# A minibinder against a Bacillales ferritin-like domain-containing protein

Target sequence: MLENSYIFSAINCYAKLAKMAPNVAERNQILEIRNDEIKHFHQFVQIYTNVTGQQPKPQITEECPNTYLQGLEFAIEDEQKTVDFYLEISDETSDAHLKELLRRIAADEQNHAVWFLYYFVKSK

Starting binder: QRRRRRDAFEERLDELDRILRELARRFDHHHHHHHHSSAVDLAYLLARIILRLAVLYGFEIDEDDVEDLFEAILRRQ

Predicted starting complex, target first:
């Protein structure tokens, strides 16, 4: 039986993407972006556990793209949709602290999308 | 395949919200409209936010999890 380990899809796929990067500078930036995603994941786990008293249950992630260009395309689209999602949730909450946190995370995701788009253009 | 995951993602969010709305309706129906309705409205909003984030991060959420979360928030009021 395969071990079920929780990995947010972007966290797993960006590790694979970094391995395909054509140079150290791109690899290091992609890994830095991945570290931001890991931070956001842990922040959410803290919130969920504090409210429920339980840890969230992991889910199987989808497979990652097999080429650098496809991986960059995946990352751009995923980051852009994630920005919209965080902003939508931020607009729905009246809690000033949560609203600000979600907006900061959305800004991080938007910045990630810009880096991935830059690398996509350079790779063409 | 990527599009199918995003479609399934949105469908799951809608299903969880439907479950949550029904829970909120049942508690509001059985409690006094003024005081408990405000607490129920807040519990619904916070639960909705937390559930949507849980799905975003790829956590498995079933109907019992929704009920437990909603009731946990409501009890903290």

The site centred on a nonpolar patch formed by target F44, Y48, F85, Y86 and I89. Helix 2 of the starting binder lay across it, and the following loop paired its backbone with target K57 and Q59. Helices 1 and 3 touched the edges. All structures, gains, losses and ties described here were computed, not measured.

## Helix 2, the loop and their flanks

The variant combining R12E, L53V, D62N and L69F had weaker predicted affinity than its parent, the starting design. It could not be placed reliably on the target. L53 had nestled among target F44, Y86, I89 and L102, and D62 had formed a salt bridge with target K57, but neither change was tested alone.

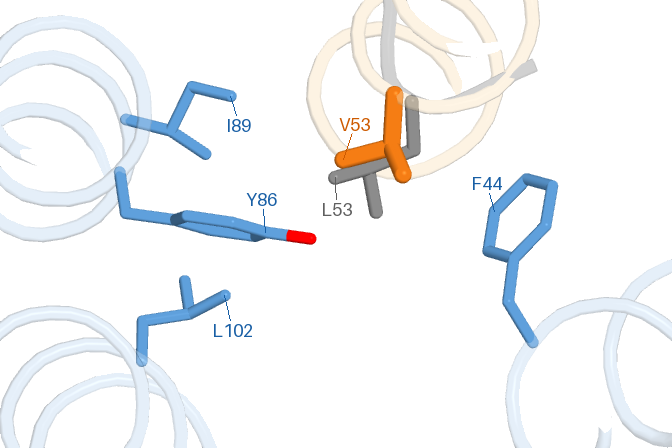
L53V, with the old side chain gray, the new one orange, and target F44, Y86, I89 and L102 blue. Here and below, any dashes link polar atoms that lie close in one sampled model; the text follows the consensus of the predictions, so the two can differ.

Introducing R2Q, R6M, R52K and A72F gave looser predicted binding and an uncertain pose. R52 had rested on target F85 while pairing with target E88. Lysine keeps the charge but lacks arginine's flat guanidinium group, which may have mattered here.

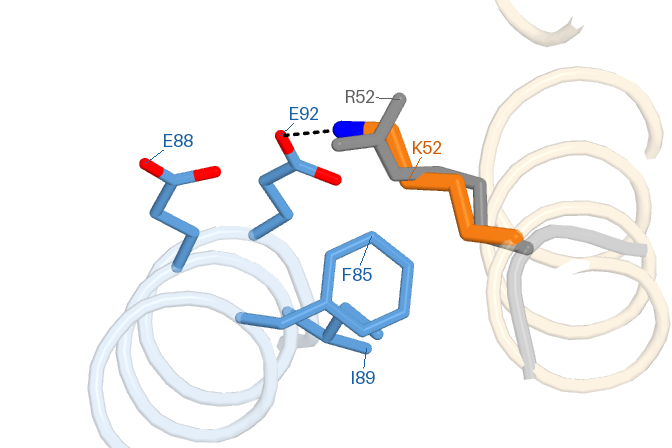
R52K beside target F85, E88, I89 and E92.

With R12H and D65P, there was reason to expect weaker binding. No dependable complex emerged. R12 had made no lasting contact, whereas D65 had paired with target K57. Proline removed that charge and may also have disturbed helix 3.

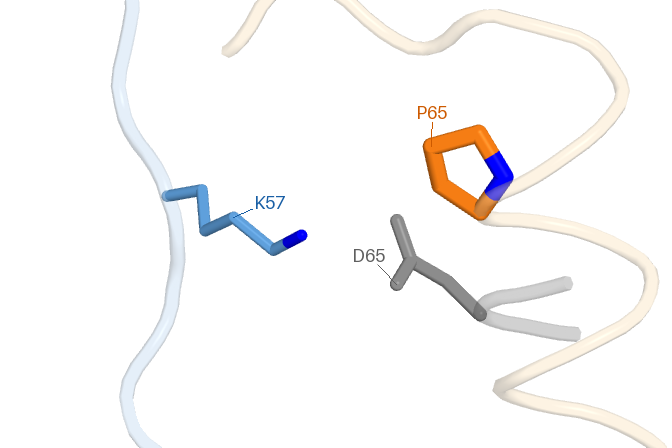
D65P beside target K57.

The predicted affinity of the R6Q and I50V variant came out behind the parent's. Its placement was unresolved. Glutamine removed a positive charge near target K81, which should be tolerable, so suspicion fell on shortening I50 where it met target Y48 and V51.

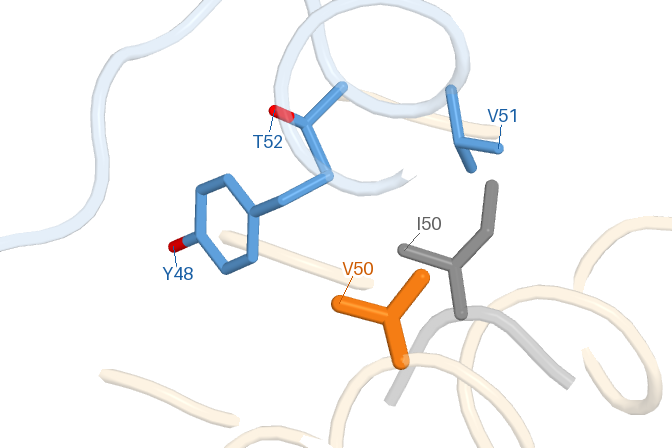
I50V beside target Y48, V51 and T52.

R6A with F59M left predicted affinity about as it was. Alanine largely withdrew from target K81. Methionine kept the phenylalanine's contacts with target F44 and P56 and exchanged target Y6 and F41 for Y48, suggesting that this loop position did not require a ring.

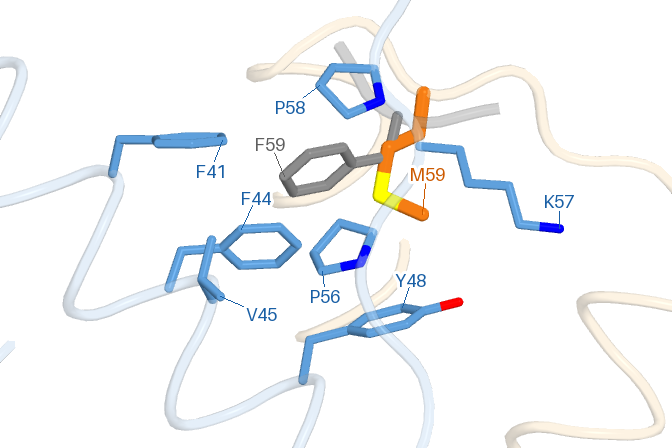
F59M among target F41, F44, Y48 and P56.

When Q1Y and F59P were introduced, modelled binding loosened. The binder had no convincing position on the target. Q1 had made no stable contact, so the likelier cause was proline constraining the loop between G58 and E60, both backbone-bonded to the target.

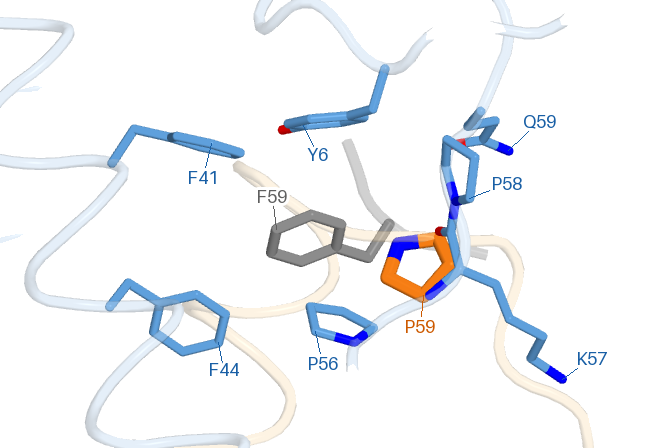
F59P, laid onto the parent's pose, near target Y6, F41, F44 and P56.

L13Y with I61L was expected to make binding neither stronger nor weaker. Position 13 lost its contact with target F85, while L61 settled against target Y48 and binder R76 reached target V51. These small changes may have cancelled out.

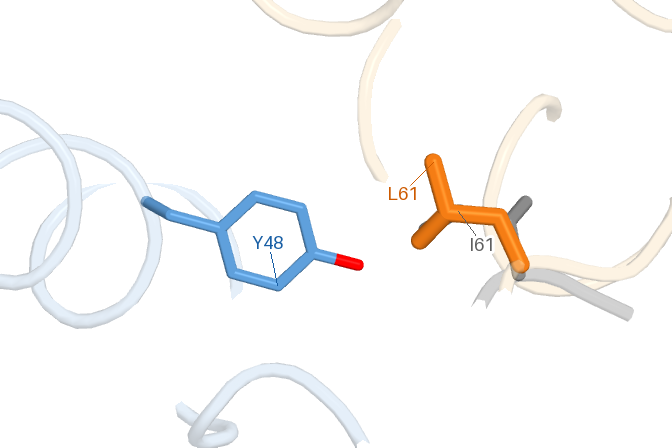
I61L beside target Y48.

## The second half of helix 2 and its neighbours

The I50L and L56R variant came out far ahead in predicted affinity and became the parent. L56 had lain against target F85 and Y86. Arginine instead formed salt bridges with target E37, D78, E79 and E109, an acidic cluster well suited to a long, positive side chain. The pose shifted: position 50 moved from target Y48 and V51 to F44 and I47, binder L45 met target I89 and E92, and binder R52 parted from target E88. The new charge pairing probably drove the gain, although neither mutation was isolated.

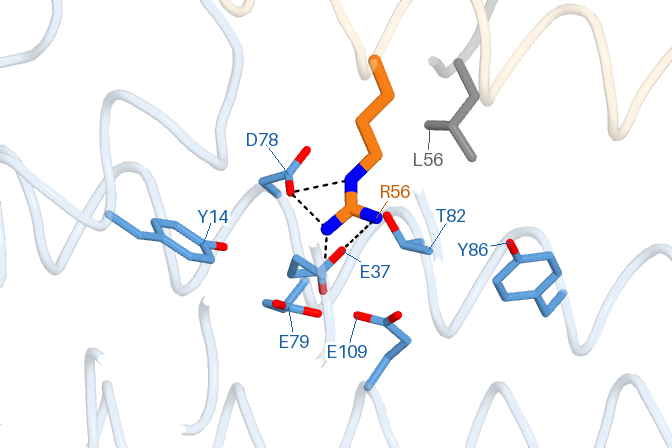
L56R among target E37, D78, E79, Y86 and E109.

F59W with I73V greatly weakened predicted affinity. V73 sat against target V51, while tryptophan gained target Y48 but gave up target F44, K57 and P58. Binder L50 and A54 also left target F44, so the larger ring may have displaced helix 2.

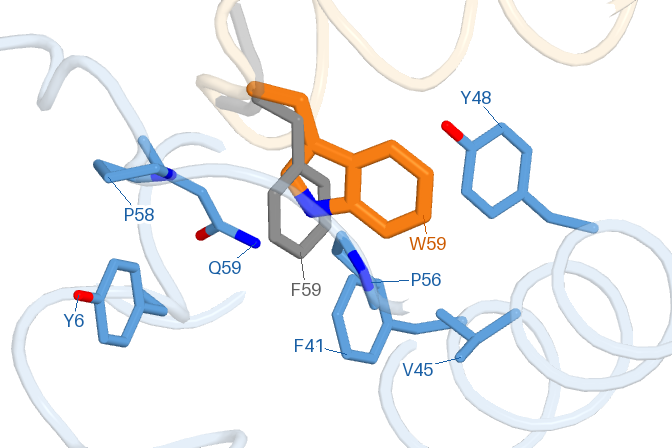
F59W among target F41, V45, Y48 and P56.

Introducing L50W and L69V gave much looser predicted binding. Position 69 still touched target Y48, but position 50 abandoned target F44 and I47 for that same tyrosine. Binder A54 and Y57 lost target F44 too, suggesting that tryptophan was too bulky for the leucine's place.

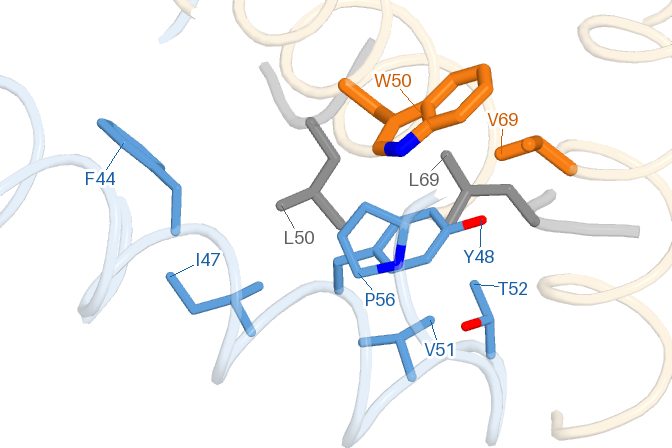
L50W and L69V near target F44, I47, Y48 and V51.

## Helix 1 and the loop

With R5Y and R76I, there was reason to expect little change in binding. Tyrosine lay against target Y6, E63 and F74, where arginine had only grazed the surface. Isoleucine lost R76's hydrogen bond to the backbone of target N50, possibly offsetting that gain.

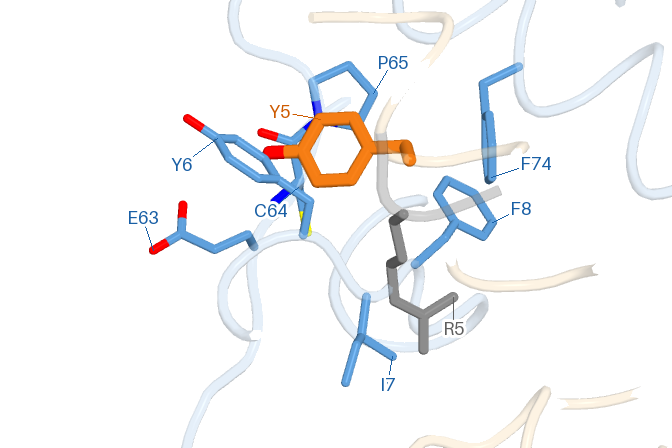
R5Y near target Y6, E63 and F74.

Set against the parent, the F59V and I73L variant came out about even in predicted affinity. Valine covered less of the target than phenylalanine but retained target F44 and P56, and L73 leaned on target V51. The salt bridge from binder D62 to target K57 disappeared without an evident net cost.

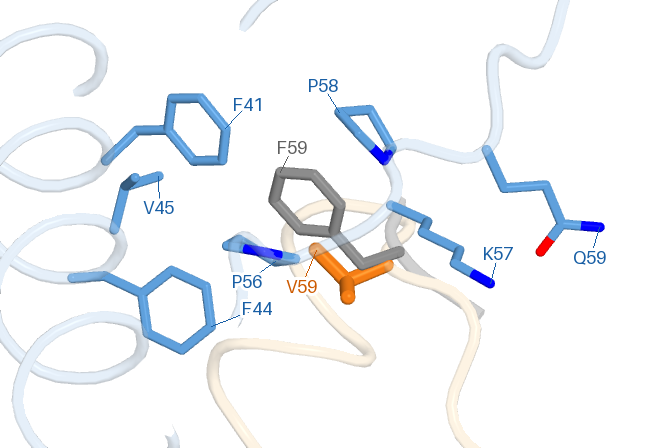
F59V among target F41, F44, V45 and P56.

R6E with G58L left modelled affinity essentially unchanged. Position 6 went from pairing with target E77 to facing it with a like charge. L58 kept the backbone hydrogen bond to target Q59 and added contact with target S9, so glycine appeared dispensable.

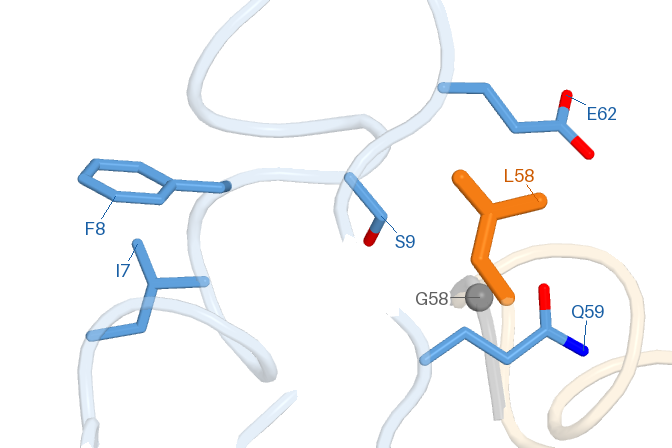
G58L near target F8, S9 and Q59.

Introducing R5L and V55L gave tighter predicted binding, and both were carried forward. Unlike the arginine, L5 fitted against the rings of target Y6 and F74, natural partners for a nonpolar side chain. L55 only brushed target F8, but its neighbours gained hydrogen bonds: binder R56 to the backbone of target A10, and binder Y57 to target E37. Either mutation could have been responsible.

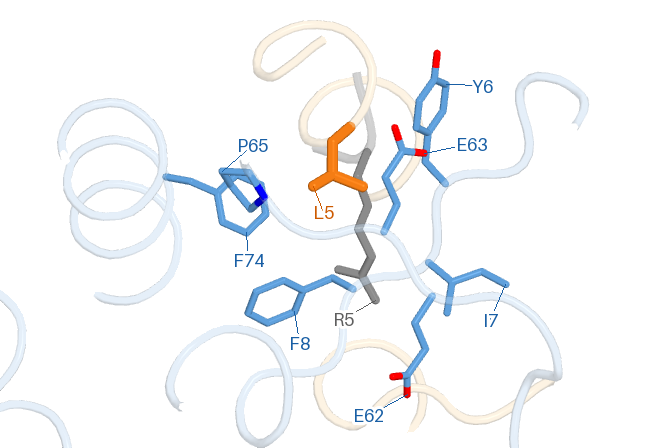
R5L near target Y6, F8 and F74.

Together, L5I, A8S, L50A and G58E were expected to make binding much weaker. Positions 5 and 8 both lost hold of target Y6, and A50 scarcely reached target F44. E58 kept the backbone bond to target Q59 and met target F8 and T61, so lost nonpolar packing on the helices seemed the likelier cause.

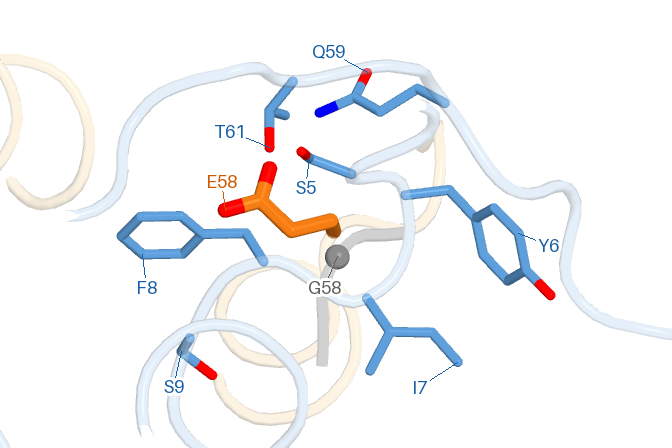
G58E near target F8, Q59 and T61.

## Around the end of helix 2

The variant with R52Y, L53S, F59V and E60R came out ahead in predicted affinity and became the parent. Y52 stayed on target F85 and added hydrogen bonds to target T82, while S53 stayed by target F44 and bonded to target Y86. V59 held target F44 and P56, and R60 preserved the backbone pairing with target K57. Since F59V had earlier been part of a tie, the new hydroxyl groups offered a plausible, unproven explanation.

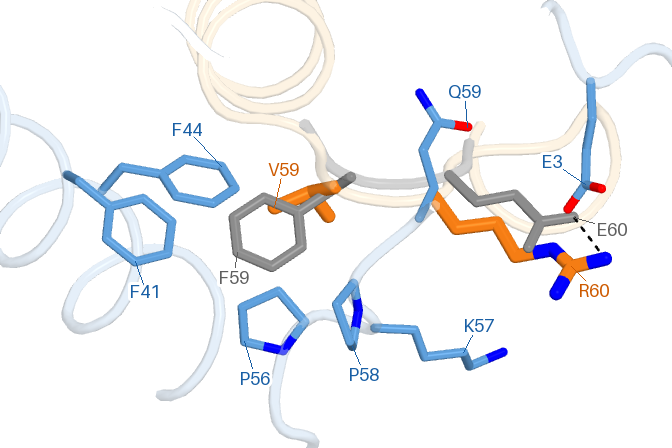
F59V and E60R near target F44, P56, K57 and Q59.

The combination of L5E, L55A, R56K and A72D sharply weakened predicted affinity. Lysine still paired with target E37, D78 and E109 but lost arginine's bonds to target E79, T82 and A10. E5 traded nonpolar packing for a like charge near target E63, D72 drew away from target V51, and A55 only skimmed target S9. Several of these changes probably added up.

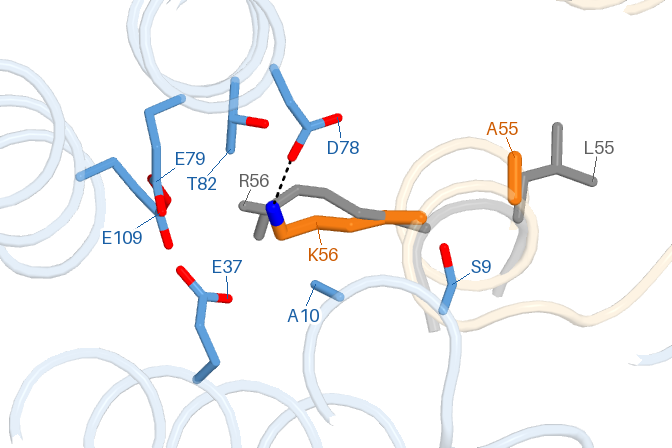
R56K and L55A near target S9, E37, D78, E79, T82 and E109.

When L55Y and A72V were introduced, modelled binding became far looser. V72 kept the contact with target V51, and position 55 remained marginal, near target E62 instead of F8. Binder F9 left target F8, and binder R6 switched its salt bridge from target D78 to E77. These contacts did not readily explain so large a drop.

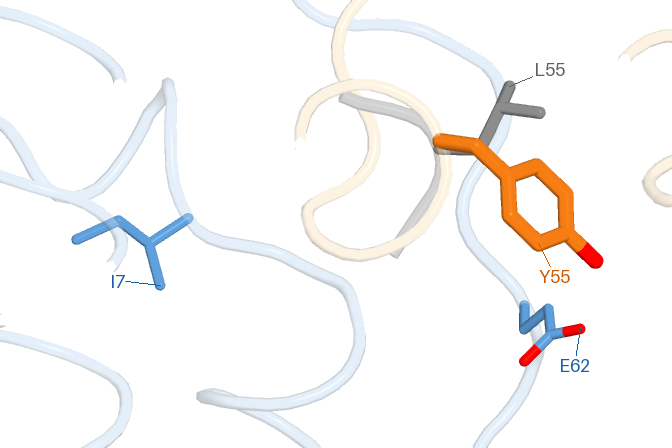
L55Y near target I7 and E62.

## The whole interface

The best design carried R5L, I50L, R52Y, L53S, V55L, L56R, F59V and E60R, and was predicted to bind far better than the start, with a confidently modelled interface.

Final binder: QRRRLRDAFEERLDELDRILRELARRFDHHHHHHHHSSAVDLAYLLARILLYSALRYGVRIDEDDVEDLFEAILRRQ

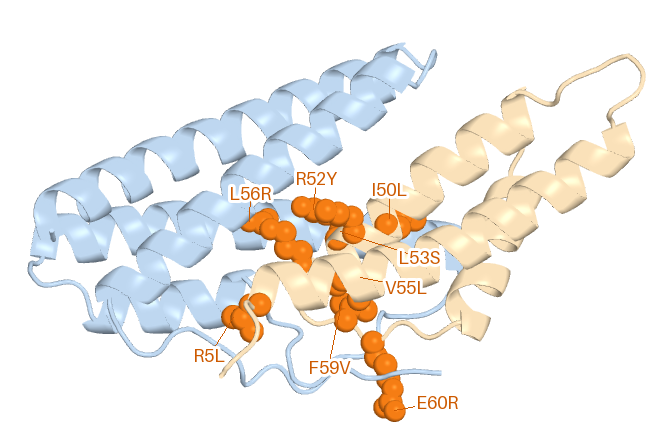
The final complex, with the target pale blue, the binder pale orange and side chains that differ from the start as orange spheres.

The predictions favored arginine at binder position 56, reaching into target E37, D78, E79 and E109, with the unchanged Y57 alongside. They favored medium-sized nonpolar side chains elsewhere: leucine at 50 against target F44 and I47, and leucine at 5 against target F8 and F74. Tyrosine at 52 and serine at 53 supplied hydroxyl groups for target T82 and Y86. In the loop, phenylalanine, methionine or valine served at 59, flanked by backbone pairing with target K57 and Q59.

The predictions disfavored variants with tryptophan at binder position 50 or 59, a smaller residue at 50, proline at 59 or 65, lysine at 56, tyrosine at 55, or glutamate or isoleucine at 5. Every variant combined mutations, so each of these preferences remained an inference.